Student: The target is 2-amino-4-hydroxy-6-hydroxymethyldihydropteridine pyrophosphokinase from a Rhodospirillaceae bacterium: MVKVYIGIGSNLGDRVDNLHRALAAIDAFMTLEELSGVYETEPKYVLDQPAFLNMAVAGNCEMKPEELLASLKEAEVKIGRVPAAERYGPRAIDLDILFFGDQVVDQPDLQVPHPLIAEREFVLKPLADIAPQFRHPLAGRTIAEMLMALEVEGEAKAISVDV

The starting design is a 69-residue minibinder: SLREELEILYRAVRGDGSASPSLKFNVKLLYRSFRESGDPDSPAARALLSILMRQYEKMREREEERRRQ

Predicted structure:
């Protein structure tokens, strides 16, 4: 078993319901052990688009990275599925492999760790809820260190959803 | 019922200092979503309640082990 971190995002439809359906789908093939809070991030460059909700989760995985990717893609389709007459409709959910233990995978359709994690507050902030001490296998820095570096630079903020 | 189980978990977690902020957040979020939707028994809601209960039990077990040492 390998500890895996997955990023979950939604900016269409009932975003909280989409996240909850994603959690249920992932737990069926990878037992979830830790869930972050949920964060809202406004789009930087596109007007009239809904804000994203993002979270990160951790669990232990017995599948290979390629098999995990296939399972996540299947879950995205099922959650974002619309009636057949609208087969090109919007996707309600994005599921990304952030880390697969300390493994490095660099294939055209599969990059692990996820590229640009160190530059994305909307990924680092939820990750810091559940794994602030986890060390990026390429960058050599912890999640907390990478997040602090971004916040000093004054990037647009992900804001915890009010409950 | 799902409603009753969720209310029990919410009360337990809210008053427990060993429960993480993210666990407290997610239990409260599910509780709010459940009350607003009125759908007490969806498969997704049951799965999420089970996930959160499992997390809480793990946190409780870790705290009990710490006290024994």
């Amino acid at each position: 078993m390998v500890k895996v971190y997955i990023g979950i995002g939604s900016n269409l439809g009932d975003r909280v319901d989409n996240l909850h359906r994603a959690l249920a789908a992932i737990d069926a093939f990878m037992t979830l052990e830790e869930l972050s809070g949920v964060y809202e991030t406004e789009p930087k460059y596109v007007l009239d688009q809904p804000a994203f909700l993002n979270m990160a989760v951790a669990g232990n995985c017995e599948m290979k990275p390629e098999e995990l990717l296939a399972s996540l893609k299947e879950a995205e389709v099922k959650i974002g599925r619309v009636p057949a007459a609208e087969r090109y409709g919007p996707r309600a959910i994005d599921l990304d492999i952030l880390f697969f233990g300390d493994q490095v995978v660099d294939q055209p359709d599969l990059q692990v760790p996820h590229p640009l994690i160190a530059e994305r507050e909307f990924v680092l902030k939820p990750l810091a809820d559940i794994a602030p001490q986890f060390r990026h296998p390429l960058a050599g820095r912890t999640i907390a260190e990478m997040l602090m570096a971004l916040e000093v630079e004054g990037e647009a903020k992900a804001i915890s959803v009010d409950v | 019922s799902l409603r009753e189980e969720l209310e029990i978990l919410y009360r337990a977690v809210r008053g427990d200092g060993s429960a993480s902020p993210s666990l407290k957040f997610n239990v409260k979020l599910l509780y709010r979503s459940f009350r607003e939707s009125g759908d007490p028994d969806s498969p997704a809601a049951r799965a999420l309640l089970s996930i959160l209960m499992r997390q809480y039990e793990k946190m409780r077990e870790r705290e009990e082990e710490r006290r024994r040492q």

Where do they meet?

Tutor: Binder helix 2 lies against target V16, H20, L35 to V38, and V161 to V163. Helix 3 covers the target helix from H20 to D27 and the strand from L32 to L35. Every structure and outcome here is a computed prediction, not a laboratory measurement. Each mutant is compared with the parent, the best design so far.

Student: Would S22L with Q55R outcompete the parent?

Tutor: No, it is predicted to lose heavily. Binder S22 and Q55 hydrogen-bond to the backbone of target L35 and E33, respectively. Leucine lacks serine's hydroxyl, and arginine may be too long, but the mutant has no reliable placement to confirm either idea.

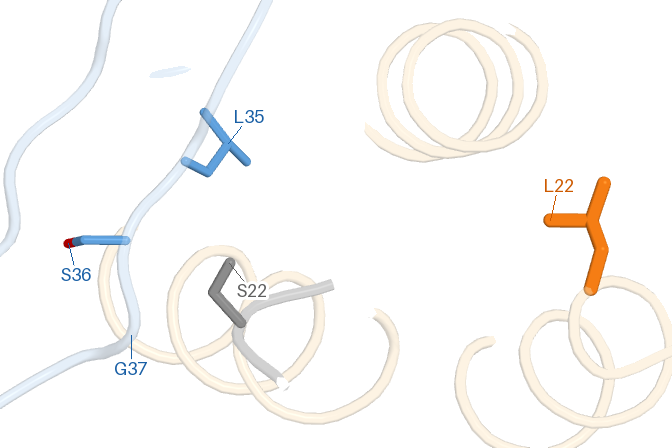
S22L overlaid on the parent's pose, with the old side chain gray, the new orange, and target L35, S36 and G37 blue. Here and below, any dashes link polar atoms that lie close in one sampled model; the discussion ignores those that don't recur across predictions.

Student: What do L29F and L48P do to binding?

Tutor: Decline, and a steep one is predicted. Both binder leucines meet target H20, with L29 also touching V16 and V163, and L48 touching L23. The mutant's position is uncertain; proline may distort helix 3, and phenylalanine may crowd its neighbors.

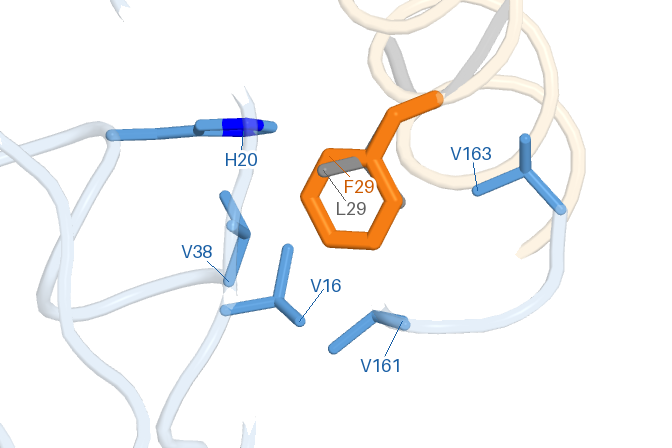
L29F overlaid on the parent's pose, near target V16, H20 and V163.

Student: What is the net effect of R54M with Q55K?

Tutor: A large predicted loss in binding. Binder R54 forms a salt bridge with target D27 and a hydrogen bond to the L32 backbone. Methionine cannot supply that charge pair, a plausible cost, though the mutant docks unconvincingly and lysine may share the blame.

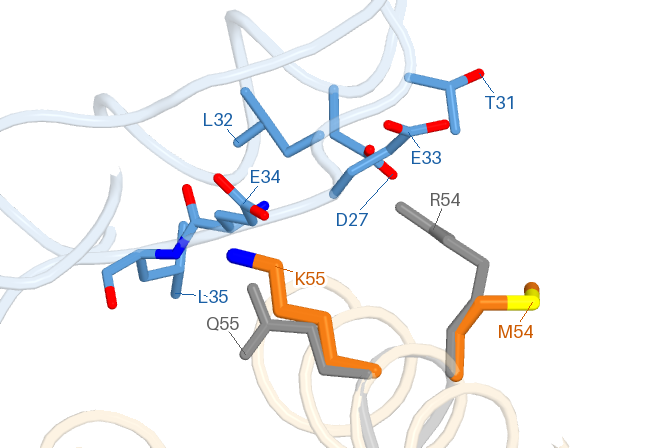
R54M and Q55K overlaid on the parent's pose, near target D27, L32 and E33.

Student: Would you keep or drop L29W with L30Y?

Tutor: Drop it; predicted binding suffers badly. Binder L29 nestles among target V16, H20 and V163, while L30 only grazes H20. No dependable arrangement emerges, perhaps because two large rings hold helix 2 away from the target.

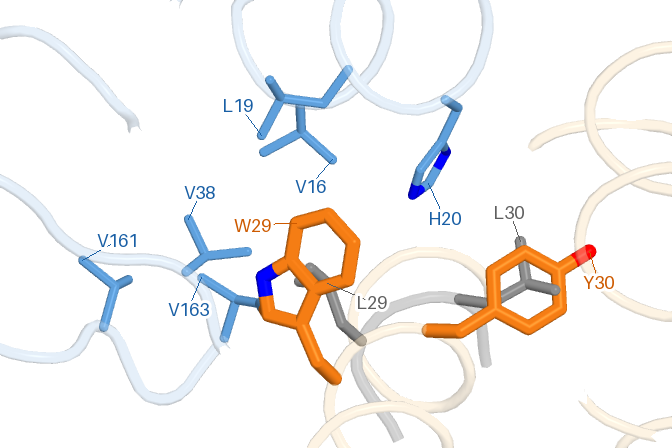
L29W and L30Y near target V16, H20 and V163.

Student: Would N26M with L29Y beat the parent?

Tutor: No, it is expected to fall far behind. Binder N26 touches target L35 and hydrogen-bonds to the S36 backbone. Methionine gives up the amide, and tyrosine puts another ring at 29. Either could explain why the mutant finds no clear seat.

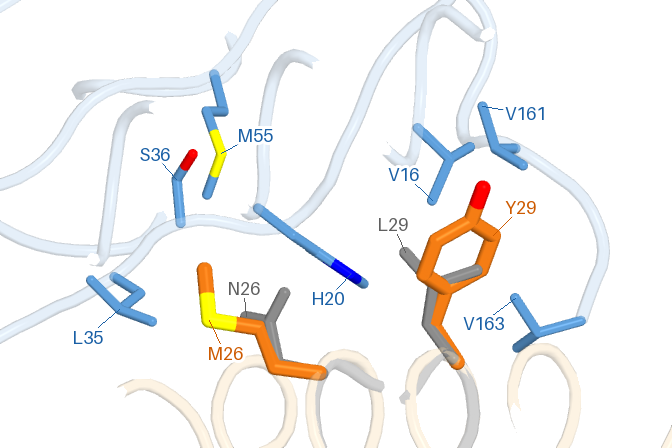
N26M and L29Y overlaid on the parent's pose, near target H20, L35 and S36.

Student: A verdict on L30F with R54T?

Tutor: Decline, predicted to be severe. Threonine is neutral and probably too short to reach target D27 as binder R54 does. With the mutant's geometry unresolved, the ring's effect at the marginal position 30 is unknown.

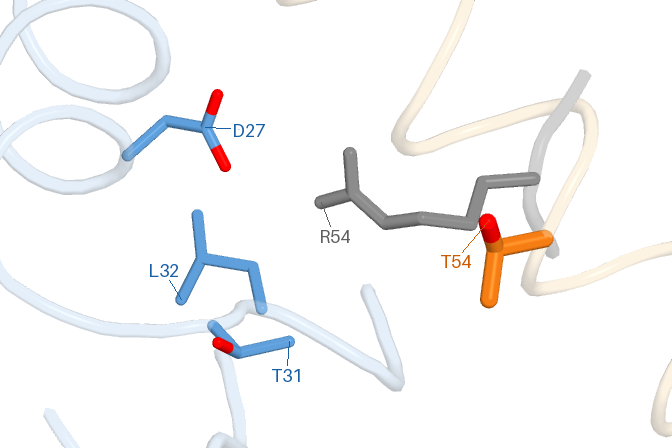
R54T near target D27, T31 and L32.

Student: What is the net result of F25Y with R32E?

Tutor: A large loss in modelled binding. Binder F25 rests against target G37, V38, V161 and V163. Tyrosine adds hydrogen bonds to the V38 and I159 backbones but leaves V163. Glutamate loses binder R32's contacts with target D162 and V163, perhaps repelled by that acidic chain end. Binder K28 shifts its hydrogen bond from target V163 to D162, and binder L29 also loses V163. The loosened hold on V163 may outweigh the new bonds.

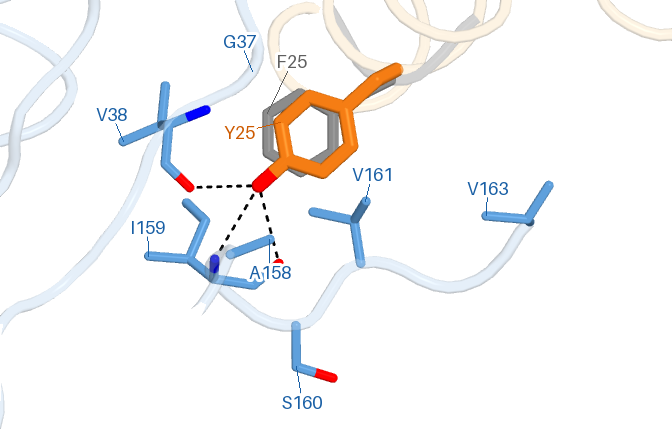
F25Y near target V38, I159, V161 and V163.

Student: Keep or drop F25L with R32W?

Tutor: Drop it; binding is predicted to be far weaker. Leucine offers the target's valines less surface than binder F25, and tryptophan removes a positive charge near target D162. Both explanations are inferences, since the mutant cannot be placed reliably.

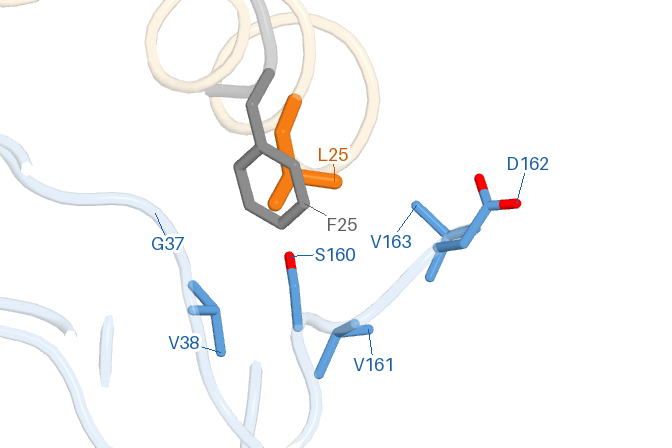
F25L near target V38, V161 and V163.

Student: Could L29M with R32E outcompete the parent?

Tutor: No, it is predicted to lose by a wide margin. Flexible methionine may fit between target V16 and V163 less snugly than leucine, and glutamate again brings negative charge toward target D162. The new contacts are too uncertain to tell.

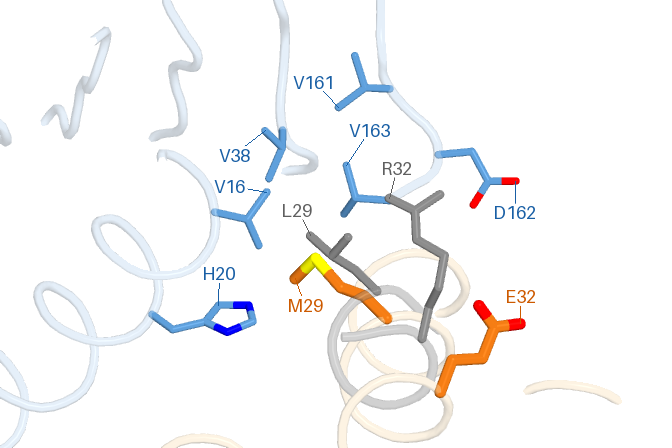
L29M and R32E near target V16, D162 and V163.

Student: Your verdict on A47G with Q55E?

Tutor: Decline, a sharp one in the prediction. Binder A47 touches target A24; glycine removes that methyl group and tends to loosen helices. Glutamate at 55 would face the like charge of target E33. Either might account for the poorly defined complex.

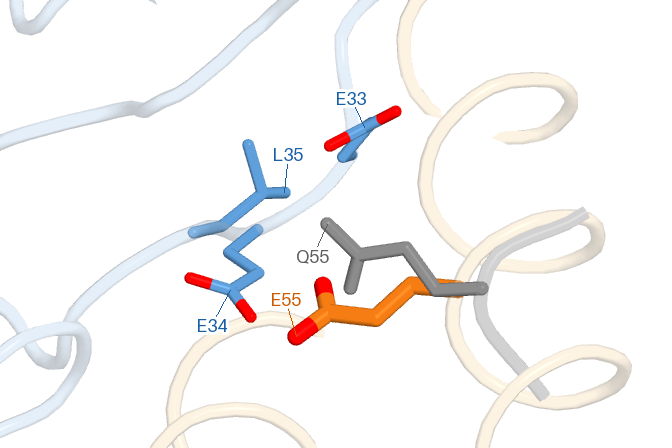
Q55E near target E33, E34 and L35.

Student: What do F25L and A47W do on balance?

Tutor: They greatly reduce predicted binding. The binder again loses its ring against the target's valines, while tryptophan may overfill the space beside target A24. No trustworthy pose shows which matters more.

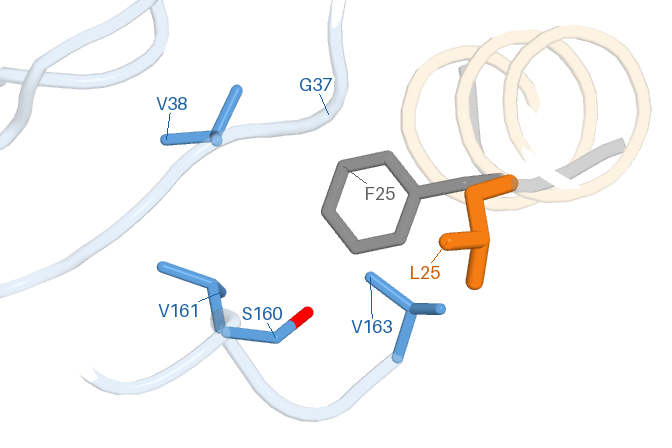
F25L overlaid on the parent's pose, near target V38, V161 and V163.

Student: Would you keep or drop S37R with Q55L?

Tutor: Keep it; predicted binding improves. Binder S37, on helix 2, has no stable partner, whereas arginine forms a salt bridge with target D17. Leucine at 55 gives up the hydrogen bond to target E33 but lies against both E33 and L35. Binder I51 loses touch with target L32. The charge pair, the hydrophobic contact or both could supply the gain. This mutant becomes the parent.

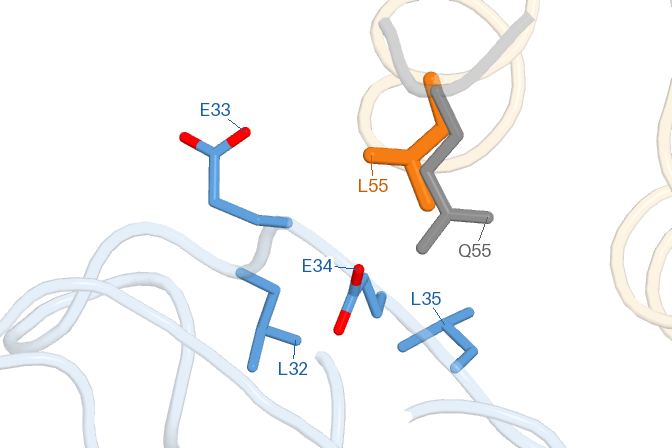
Q55L near target E33 and L35.

Student: Would N26D with L55F outcompete this parent?

Tutor: No, it is predicted to do far worse. Aspartate's side chain cannot donate a hydrogen bond to the target S36 backbone as asparagine can, and phenylalanine may be too bulky against target E33 and L35. How the mutant would sit is unclear.

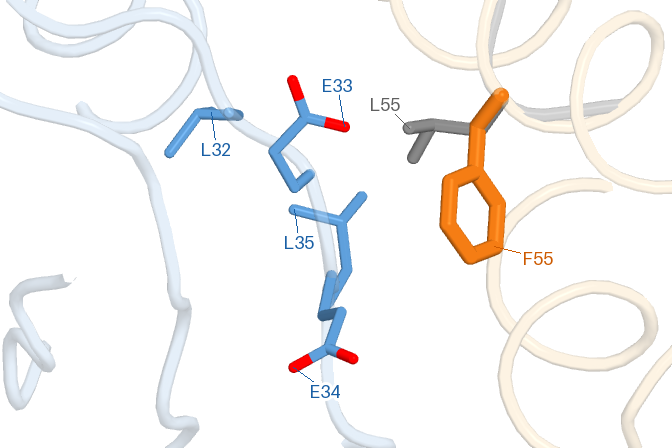
L55F overlaid on the parent's pose, near target E33 and L35.

Student: How would you sum up L6I with L48V?

Tutor: Improvement, according to the prediction. Binder position 6, on helix 1, makes no lasting target contact with either side chain. Valine at 48 retains target H20 and L23, while binder A44 gains H20, I51 gains L23, and R37 adds a salt bridge to target D14. Binder L30 loses its touch on H20, and R32 its hydrogen bond to target D162. The smaller valine may let helix 3 settle closer, though neither replacement is tested alone. Both carry forward.

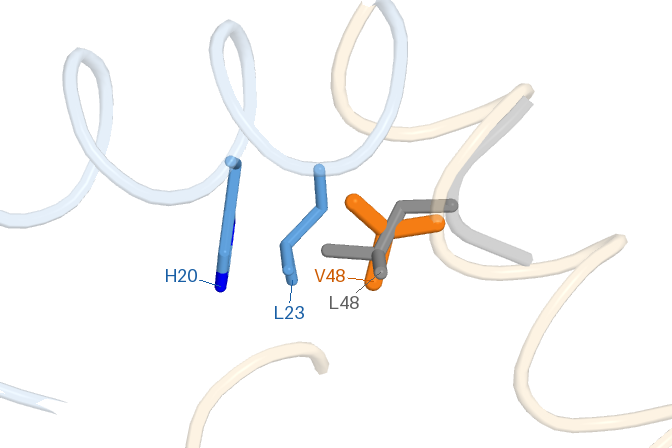
L48V near target H20 and L23.

Student: What is the net effect of L30N with R32Y?

Tutor: A large loss in computed binding. Asparagine hydrogen-bonds to target H20, and binder R62 gains a salt bridge with target E33. However, tyrosine loses arginine's contact with target V163, binder L29 leaves target V16, and binder R54 loses its bond to the target L32 backbone. Those losses plausibly outweigh the additions.

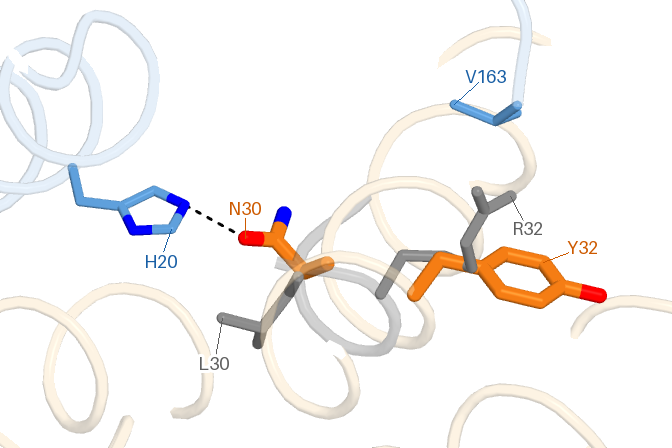
L30N and R32Y near target H20 and V163.

Student: Keep or drop N26L with R37V?

Tutor: Drop it; binding is expected to suffer greatly. Leucine touches target L35 and M55 but forfeits the hydrogen bond to S36, while valine loses the salt bridges to target D14 and D17. Binder A44 also leaves target H20. The added hydrophobic contact seems poor compensation.

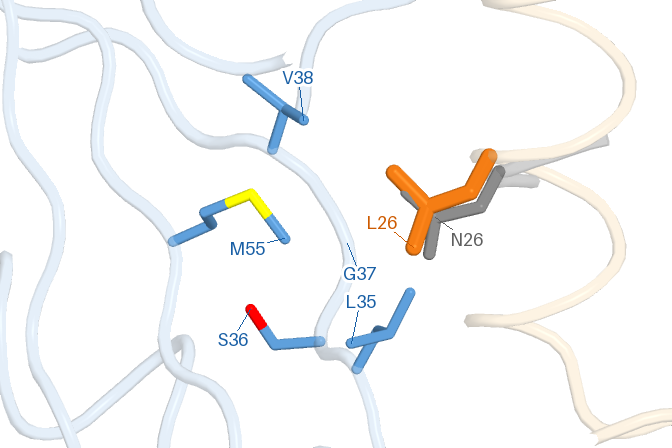
N26L near target L35, S36 and M55.

Student: Which design is best overall?

Tutor: The one carrying L6I, S37R, L48V and Q55L, predicted to bind far better than the start, with a confidently modelled interface: SLREEIEILYRAVRGDGSASPSLKFNVKLLYRSFRERGDPDSPAARAVLSILMRLYEKMREREEERRRQ

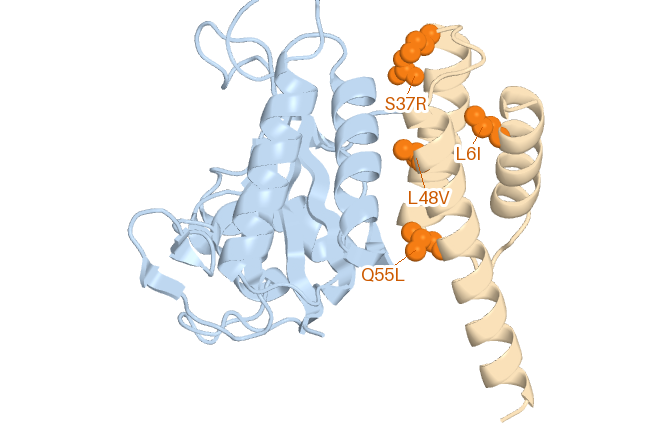
The final complex, with the target pale blue, the binder pale orange, and side chains that differ from the start as orange spheres.

Student: So what does this target want from a binder?

Tutor: On binder helix 2, the predictions favor F25 and L29 against the target's valines, small polar S22 and N26 along the backbone of target L35 and S36, and K28 and R32 beside target V163. An arginine at 37 reaches target D14 and D17.

On helix 3, they favor compact A44, A47 and V48, with I51, against the target helix, and leucine at 55 beside target L35. Positive R54 and K58 pair with target D27 and E33.

The predictions disfavor rings at binder 29, 30, 32, 47 and 55, acids at 26, 32 and 55, positive charge at 55, proline or glycine in helix 3, and giving up F25, R37 or R54. Because every mutant pairs two replacements, each single-position preference remains an inference.